A phenylalanine on a helix of the circadian clock protein KaiB, from a Deltaproteobacteria bacterium, offers a binder a broad aromatic surface. Nearby lie a methionine, a loop in which an asparagine leads into a run of isoleucines, and a strand bearing another phenylalanine. The binder is a helical miniprotein of 94 residues.

Target sequence: MKPSKNSPATACEPFKFILFVAGQELNSVLAGENLRRLCQEHLPGRHSIEIIDVFQNMEIAFKNNIIITPTLIKVAPDPTVTIFGNLSDSKKLMHVLRP

Starting binder sequence: MSEKEAIREFIRLIFDSVKDDDIDLEKVRKNLKKAVKRYFPKYPDEVLNLAKELVRAAEEQIKKADDENIKRILEGLLKLFKEALKEVEERLKQ

Folding the sequences together gives this model.
């Protein structure tokens, strides 16, 4: 997976997401597509998405206690929120965007 | 097979069983037993550590679950991971 391409001196992205996936499994692909679509629709220019494949990044997955995939973590802004599943039901993510 | 590759394959067996929305806990139990049997003889300490990590990770994710179906699945997985940990501890005594 690519690291973030941004090199800011100060974070300018108000929402930071990490999506843990299992290779190219269907629900992992759907989660990525749904996340990108919802973030572009509701957070244009105000988000970053990092996708981490658990099979290639097992230490990171365990540090984040990832057992089921796909799993989304909103890392910023506080509080941290974890959302499970493929994000087809946008209500969970929209709740995080507009508490 | 190296230690790192063996740990990766142990984890793959587990993640293959838990990656779907409709998780089959009996398949997870079978894969856990298979993984312990296959990798414990050569890497007993690593299998022990991984079993402990699976228990810890499931406990932490249960605290974060806000969906009753997901929470029920995680609680079922926690039970199975604890069974696997107990089995590994038993094998260490032998």

All structures and outcomes are computed rather than measured, with each effect inferred by comparing how favourably the modelled interfaces are rated. Every round alters the baseline, the best design so far.

At the start, the binder's first helix lies against target V54, F55, M58 and F62, its third against F62, N65 and F84, and its fourth against I67, I68 and F84. Substitutions always refer to the binder.

## Round 1: R8L and Q61Y

Binder R8 rests on target M58, while Q61 hydrogen-bonds to the backbone of target N65 and touches N65 and F84. With R8L and Q61Y, predicted binding is weaker. The leucine still meets M58, and the tyrosine keeps the glutamine's contacts while adding target I66 and I67. Extra contact is evidently no guarantee of a better fit, though neither substitution can be blamed alone.

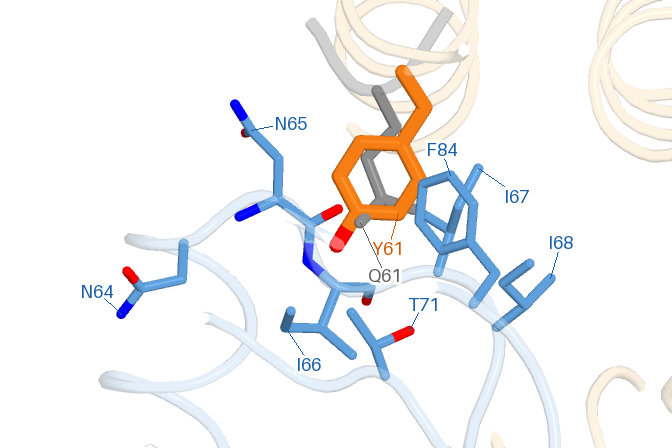
Q61Y near target N65, I66, I67 and F84, with the old side chain gray, the new one orange and target residues blue. Only one of the repeated predictions is pictured each time, with dashes for its possible hydrogen bonds; the text follows the consensus of the predictions, so the two can differ.

## Round 2: F15I and L25P

F15, on the binder's first helix, lies against target V54, F55 and I67; L25, on the second, has no lasting target contact. F15I and L25P leave predicted binding about the same. The isoleucine reaches only F55, but new contacts elsewhere, including a salt bridge from binder R8 to target E59, may compensate. The baseline stays.

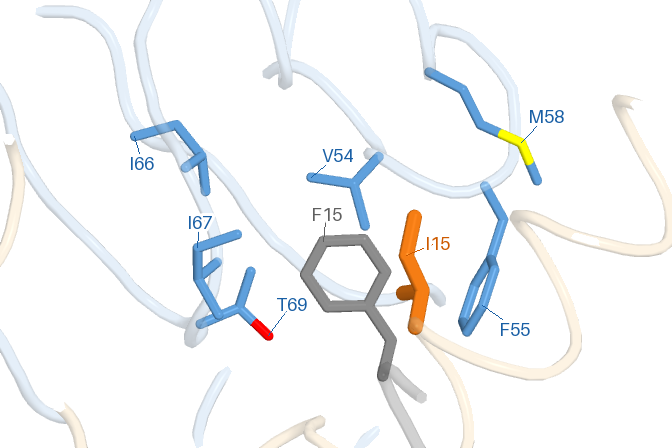
F15I beside target V54, F55 and I67.

## Round 3: R8F and A57L

R8F replaces the arginine on target M58, and A57L enlarges a third-helix alanine that touches target N65 and I67. The pair weakens predicted binding. The new ring stays on M58 and the leucine adds target F62, so the contacts do not explain the loss.

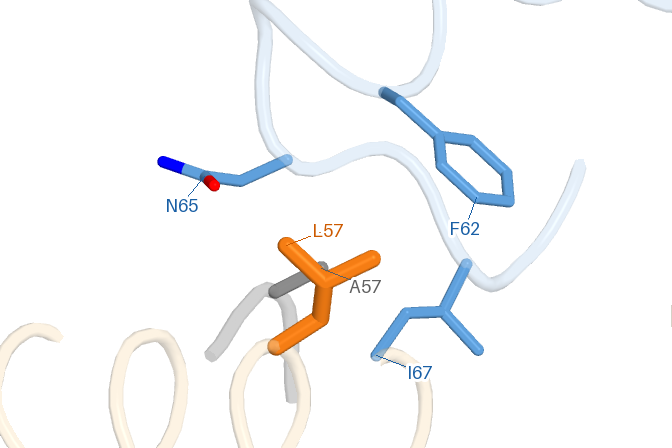
A57L among target F62, N65 and I67.

## Round 4: R8M

R8M alone changes the side chain lying on target M58. Predicted binding is essentially unchanged, and arginine is retained. Methionine makes the same contact, suggesting that a flexible aliphatic chain suffices here without the charge.

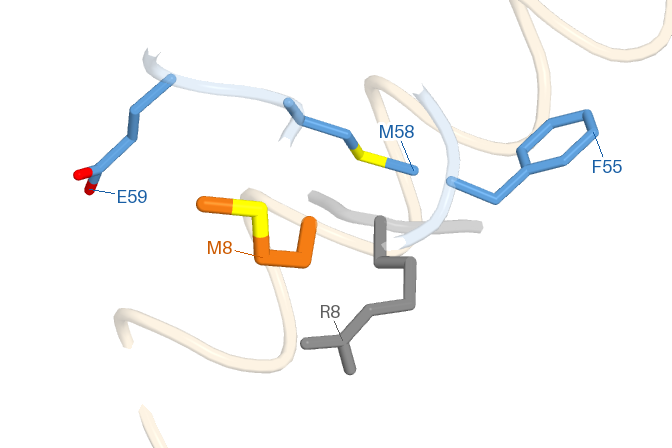
R8M near target F55, M58 and E59.

## Round 5: F15L and A57M

F15L shrinks the residue on target V54, F55 and I67, while A57M lengthens the one on N65 and I67. Predicted binding is stronger, and both enter the baseline. Binder L15 meets target F55 and M58, and M57 spans F62, N65 and I67. Binder V18 also gains target I67, while L50 leaves F62. Flexible methionine may fill the space between the target's helix and loop, but the credit belongs to the pair.

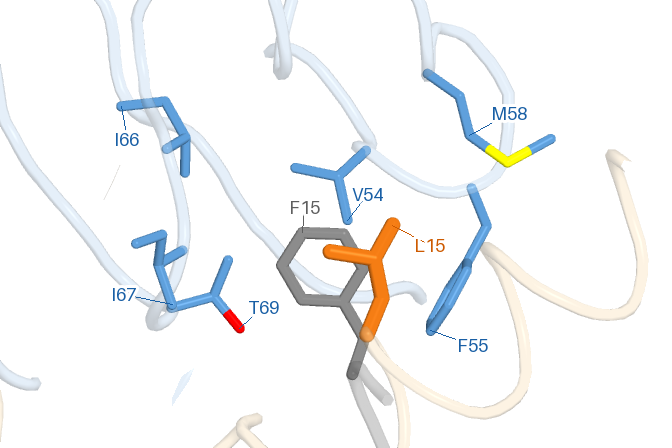
F15L beside target V54, F55, M58 and I67.

## Round 6: L77M

L77M alters a fourth-helix leucine that only grazes target I67 and I68. There is no appreciable change in predicted binding, so leucine stays. The methionine settles on both isoleucines, but binder F81 loses I67, perhaps making this a redistribution of packing with little net gain.

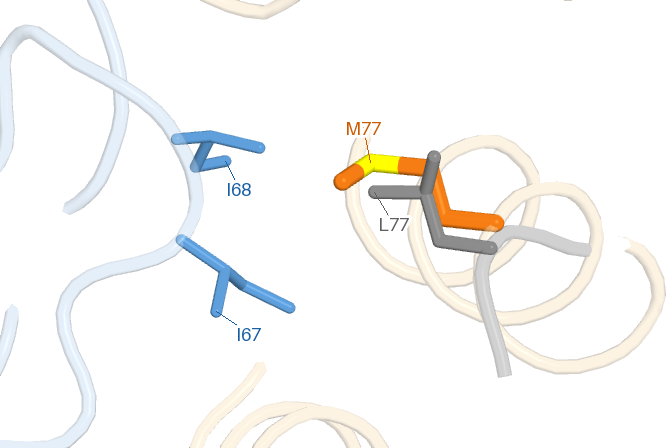
L77M facing target I67 and I68.

## Round 7: E53S and I70E

Binder E53 brushes target F62 from the third helix, and I70 rests on target F84 from the fourth. E53S with I70E gives weaker predicted binding. The serine touches F62, and the glutamate stays on F84 while forming a salt bridge with target K92. That charge pair may not repay the loss of a hydrophobic partner for F84, although the serine could contribute too.

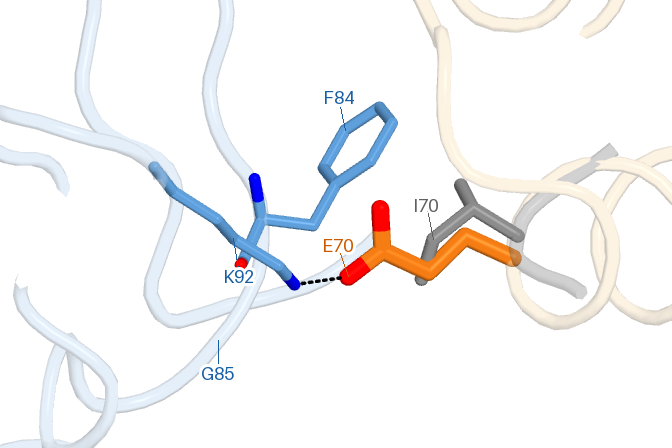
I70E near target F84, G85 and K92.

## Round 8: I70Q

I70Q changes the same isoleucine on target F84, this time alone. Predicted binding is again weaker. Glutamine still touches the ring, but its amide is probably a poorer match than a branched hydrocarbon. Since it is uncharged, polarity is the likelier problem shared with glutamate.

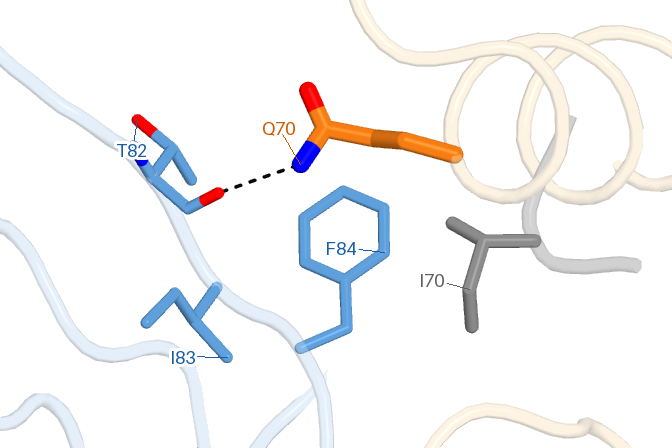
I70Q beside target T82, I83 and F84.

## Round 9: R56D and M57L

Binder R56 hydrogen-bonds to target N65, and neighbouring M57 contacts F62, N65 and I67. R56D and M57L together weaken predicted binding. The short aspartate loses steady contact with the target, whereas leucine keeps methionine's partners. The missing hydrogen bond is a plausible cause, but leucine at 57 also featured in round 3 and may fit less well.

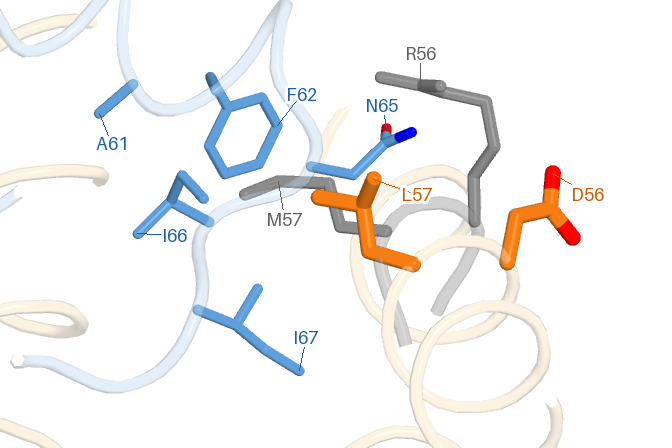
R56D and M57L near target F62, N65 and I67.

## Round 10: E53I and E60Y

E53I and E60Y replace third-helix glutamates that lightly touch target F62 and N65, respectively. The result is weaker predicted binding. Each new side chain lies against its target neighbour, but binder R56 loses its hydrogen bond to N65, and K19 leaves target A22. As in round 9, the lost bond may matter, though it is not tested in isolation.

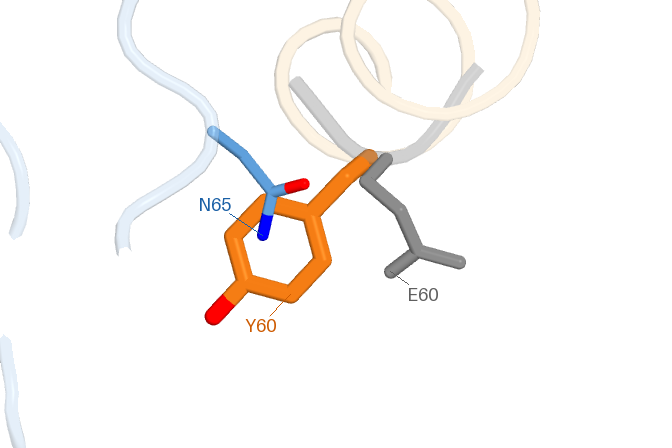
E60Y next to target N65.

## Round 11: K19Y

K19Y changes a binder loop lysine that touches target A22 and E25 and forms a salt bridge with the latter. Predicted binding holds roughly steady, and lysine stays. Tyrosine keeps both neighbours and hydrogen-bonds to E25, apparently an even trade between polar interactions.

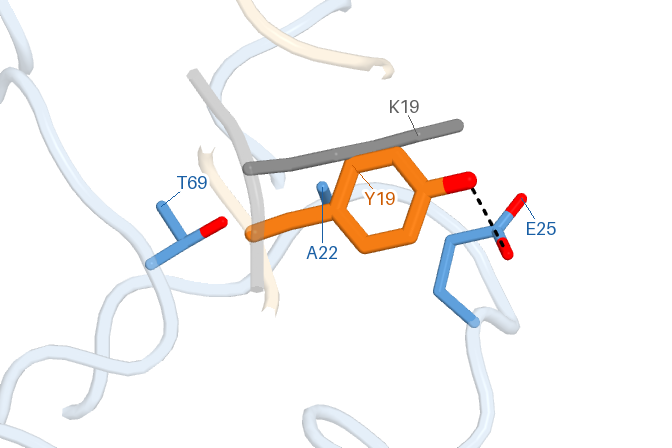
K19Y beside target A22 and E25.

## Round 12: Q61H

Q61H replaces the glutamine that bonds to the backbone of target N65 and lies against N65 and F84. Predicted binding is much weaker. Histidine preserves these contacts, and the only loss, between binder I11 and target M58, hardly explains so large a drop. Together with round 1, this suggests that a rigid ring fits here less well than a flexible amide.

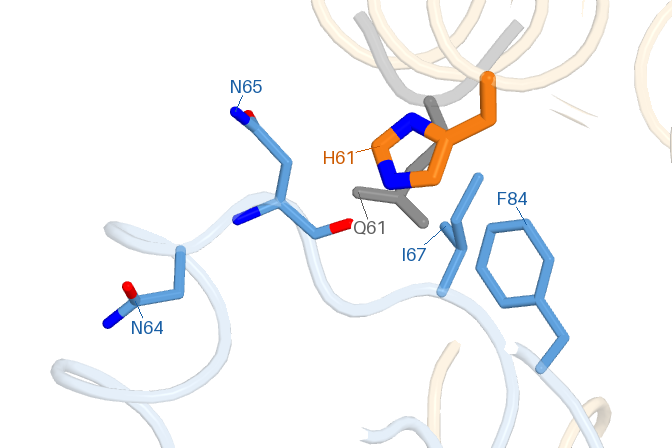
Q61H near target N65, I67 and F84.

## Round 13: L77F and F81W

L77F and F81W enlarge fourth-helix residues: L77 skims target I67 and I68, and F81 rests on I67. Predicted binding becomes far weaker. No reliable bound arrangement emerges, so new contacts cannot be described. The larger rings may crowd the target loop or disturb the binder's own core.

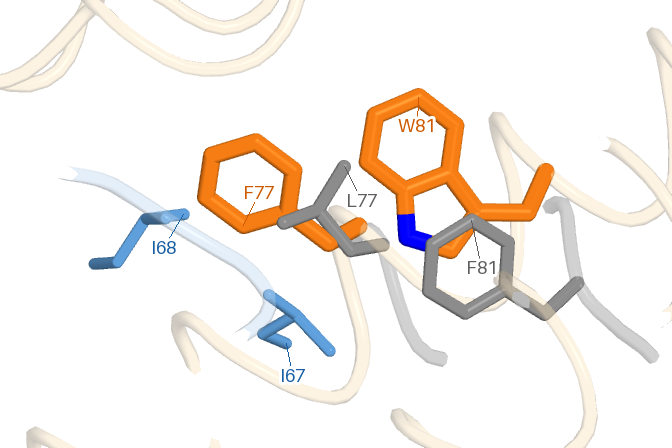
L77F and F81W with target I67 and I68.

## Round 14: D21F

D21F replaces a binder loop aspartate that hydrogen-bonds to target N27. Predicted binding is stronger, and the substitution is carried forward. The phenylalanine lies against target I68, F84 and G85, and its backbone hydrogen-bonds to that of T69. Binder V18 also gains I68. The ring probably covers a nonpolar patch that aspartate could not exploit, with the glycine leaving room for it.

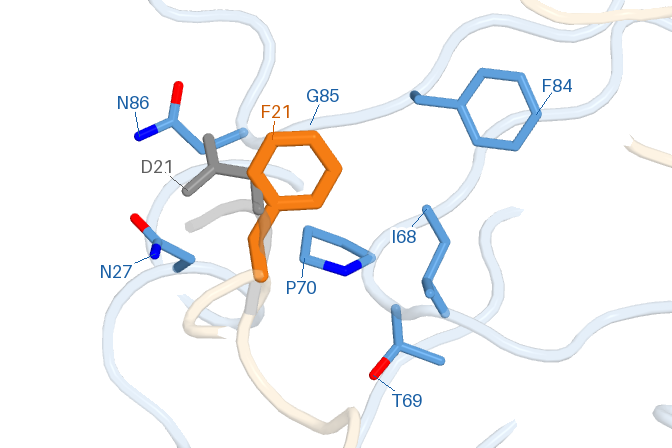
D21F among target N27, I68, T69, F84 and G85.

## Round 15: E53F

Binder E53 now lies against target F62, and E53F puts a ring in its place. This makes predicted binding much weaker. The phenylalanine touches the same residue, so the contacts offer no explanation. Serine and isoleucine also appeared here in less favourable designs, hinting that glutamate contributes something beyond packing.

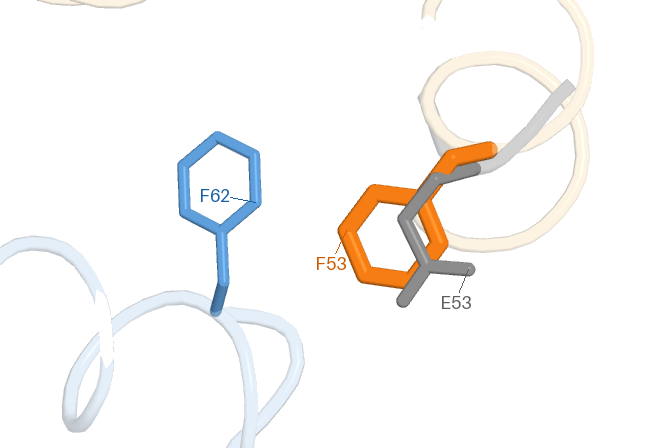
E53F beside target F62.

## Round 16: I11Y and I73A

I11, on the binder's first helix, touches target M58 and F62; I73, on the fourth, makes no persistent target contact. With I11Y and I73A, predicted binding is stronger, and both join the baseline. Tyrosine keeps the packing and adds hydrogen bonds to the backbones of target F62 and I66, while binder L15 gains M58 and I67. The alanine remains out of contact. Tyrosine's combination of ring and hydroxyl is the likelier cause, though an indirect effect of I73A cannot be excluded.

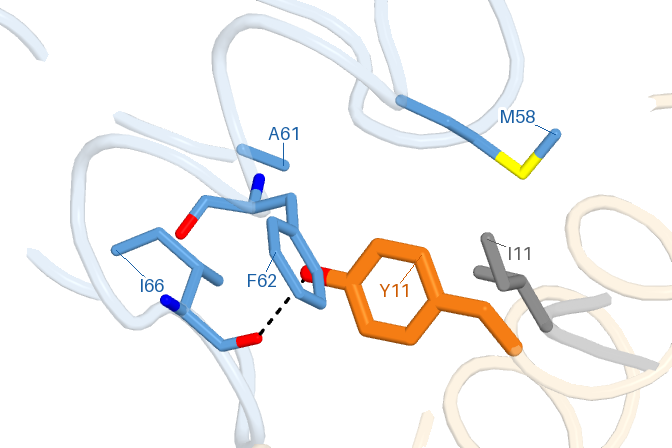
I11Y near target M58, F62 and I66.

## Round 17: Y11D and L50M

Y11D replaces the tyrosine that lies on target M58 and F62 and bonds to the target backbone, while L50M alters a third-helix contact with F62. Far weaker predicted binding follows, and the model cannot place the binder with confidence. A short, charged aspartate probably cannot reproduce tyrosine's packing or reach, although the methionine's share is unknown.

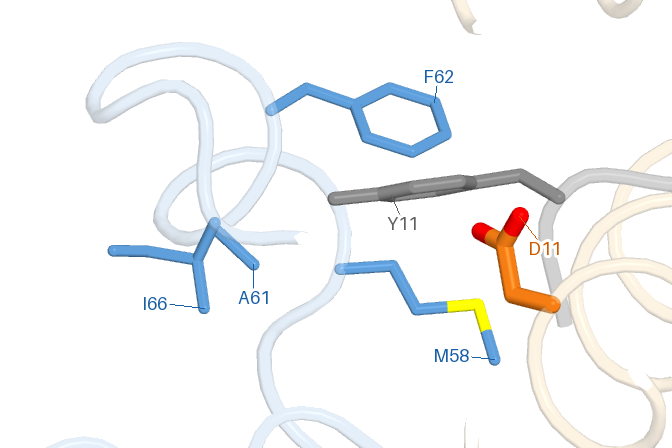
Y11D with target M58, F62 and I66.

## Round 18: D66T and F81Y

D66, in a binder loop, has marginal contact with target K92, and F81 rests on target I67. D66T and F81Y make predicted binding much weaker. The threonine has no steady partner, and although the tyrosine still meets I67, the binder shifts and its Y11 loses the hydrogen bond to target F62. As in round 13, position 81 may lack room for more than phenylalanine, but neither round isolates it.

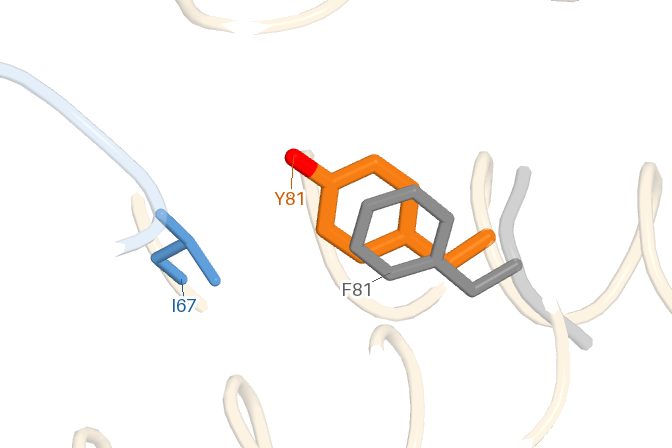
F81Y beside target I67.

## Round 19: K4R

K4R changes a first-helix lysine with no sustained target contact. Predicted binding stays much the same, and the baseline is kept. Arginine finds no steady partner either, as might be expected of a conservative exchange outside the interface.

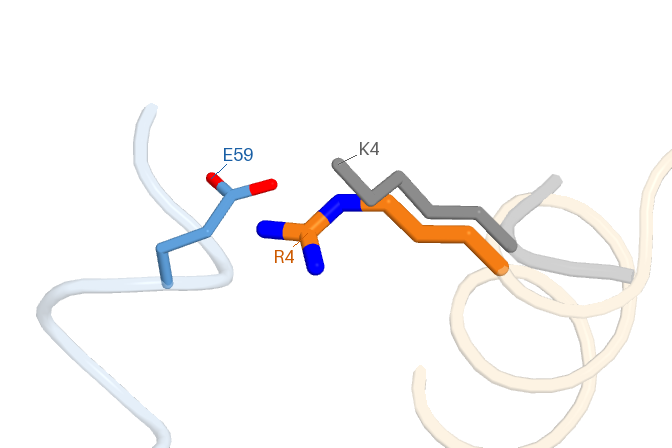
K4R with target E59.

## What the predictions favour

The best design comes from round 16 and carries I11Y, F15L, D21F, A57M and I73A. Its modelled interface is confident, and its predicted binding is far stronger than at the start.

Final binder sequence: MSEKEAIREFYRLILDSVKDFDIDLEKVRKNLKKAVKRYFPKYPDEVLNLAKELVRMAEEQIKKADDENIKRALEGLLKLFKEALKEVEERLKQ

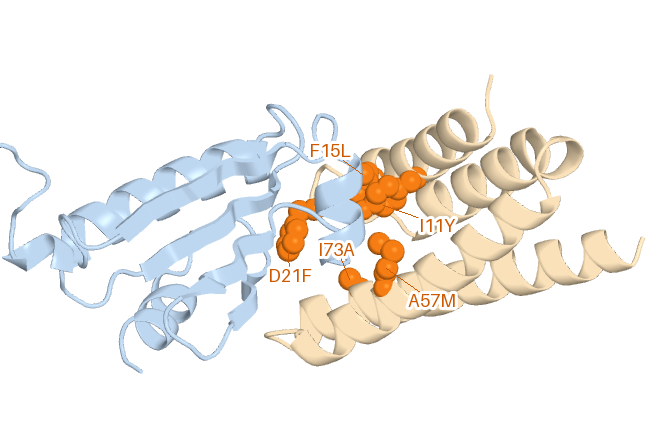
The final complex, with the target pale blue, the binder pale orange and side chains that differ from the start as orange spheres.

The predictions favour hydrophobic coverage supported by well-placed hydrogen bonds. Around target F55, M58, F62 and I67, the preferred binder has tyrosine at 11 to pack and reach the backbone, leucine at 15 and flexible methionine at 57, although each arrived with another substitution. Around target I68 and F84, the evidence is more direct for an aromatic ring at binder position 21 and a nonpolar residue at 70. Target N65 is best served by binder Q61 and probably R56, and phenylalanine at 81 remains the preferred partner for target I67. Binder positions 4, 8, 19 and 77 each tolerate an alternative.

The models argue against polar residues at 70 and rings at 53 or 61, and less directly against aspartate at 11 or 56 and extra bulk at 81. Added contacts alone do not ensure stronger predicted binding: each side chain has to suit the shape and polarity of the surface it meets.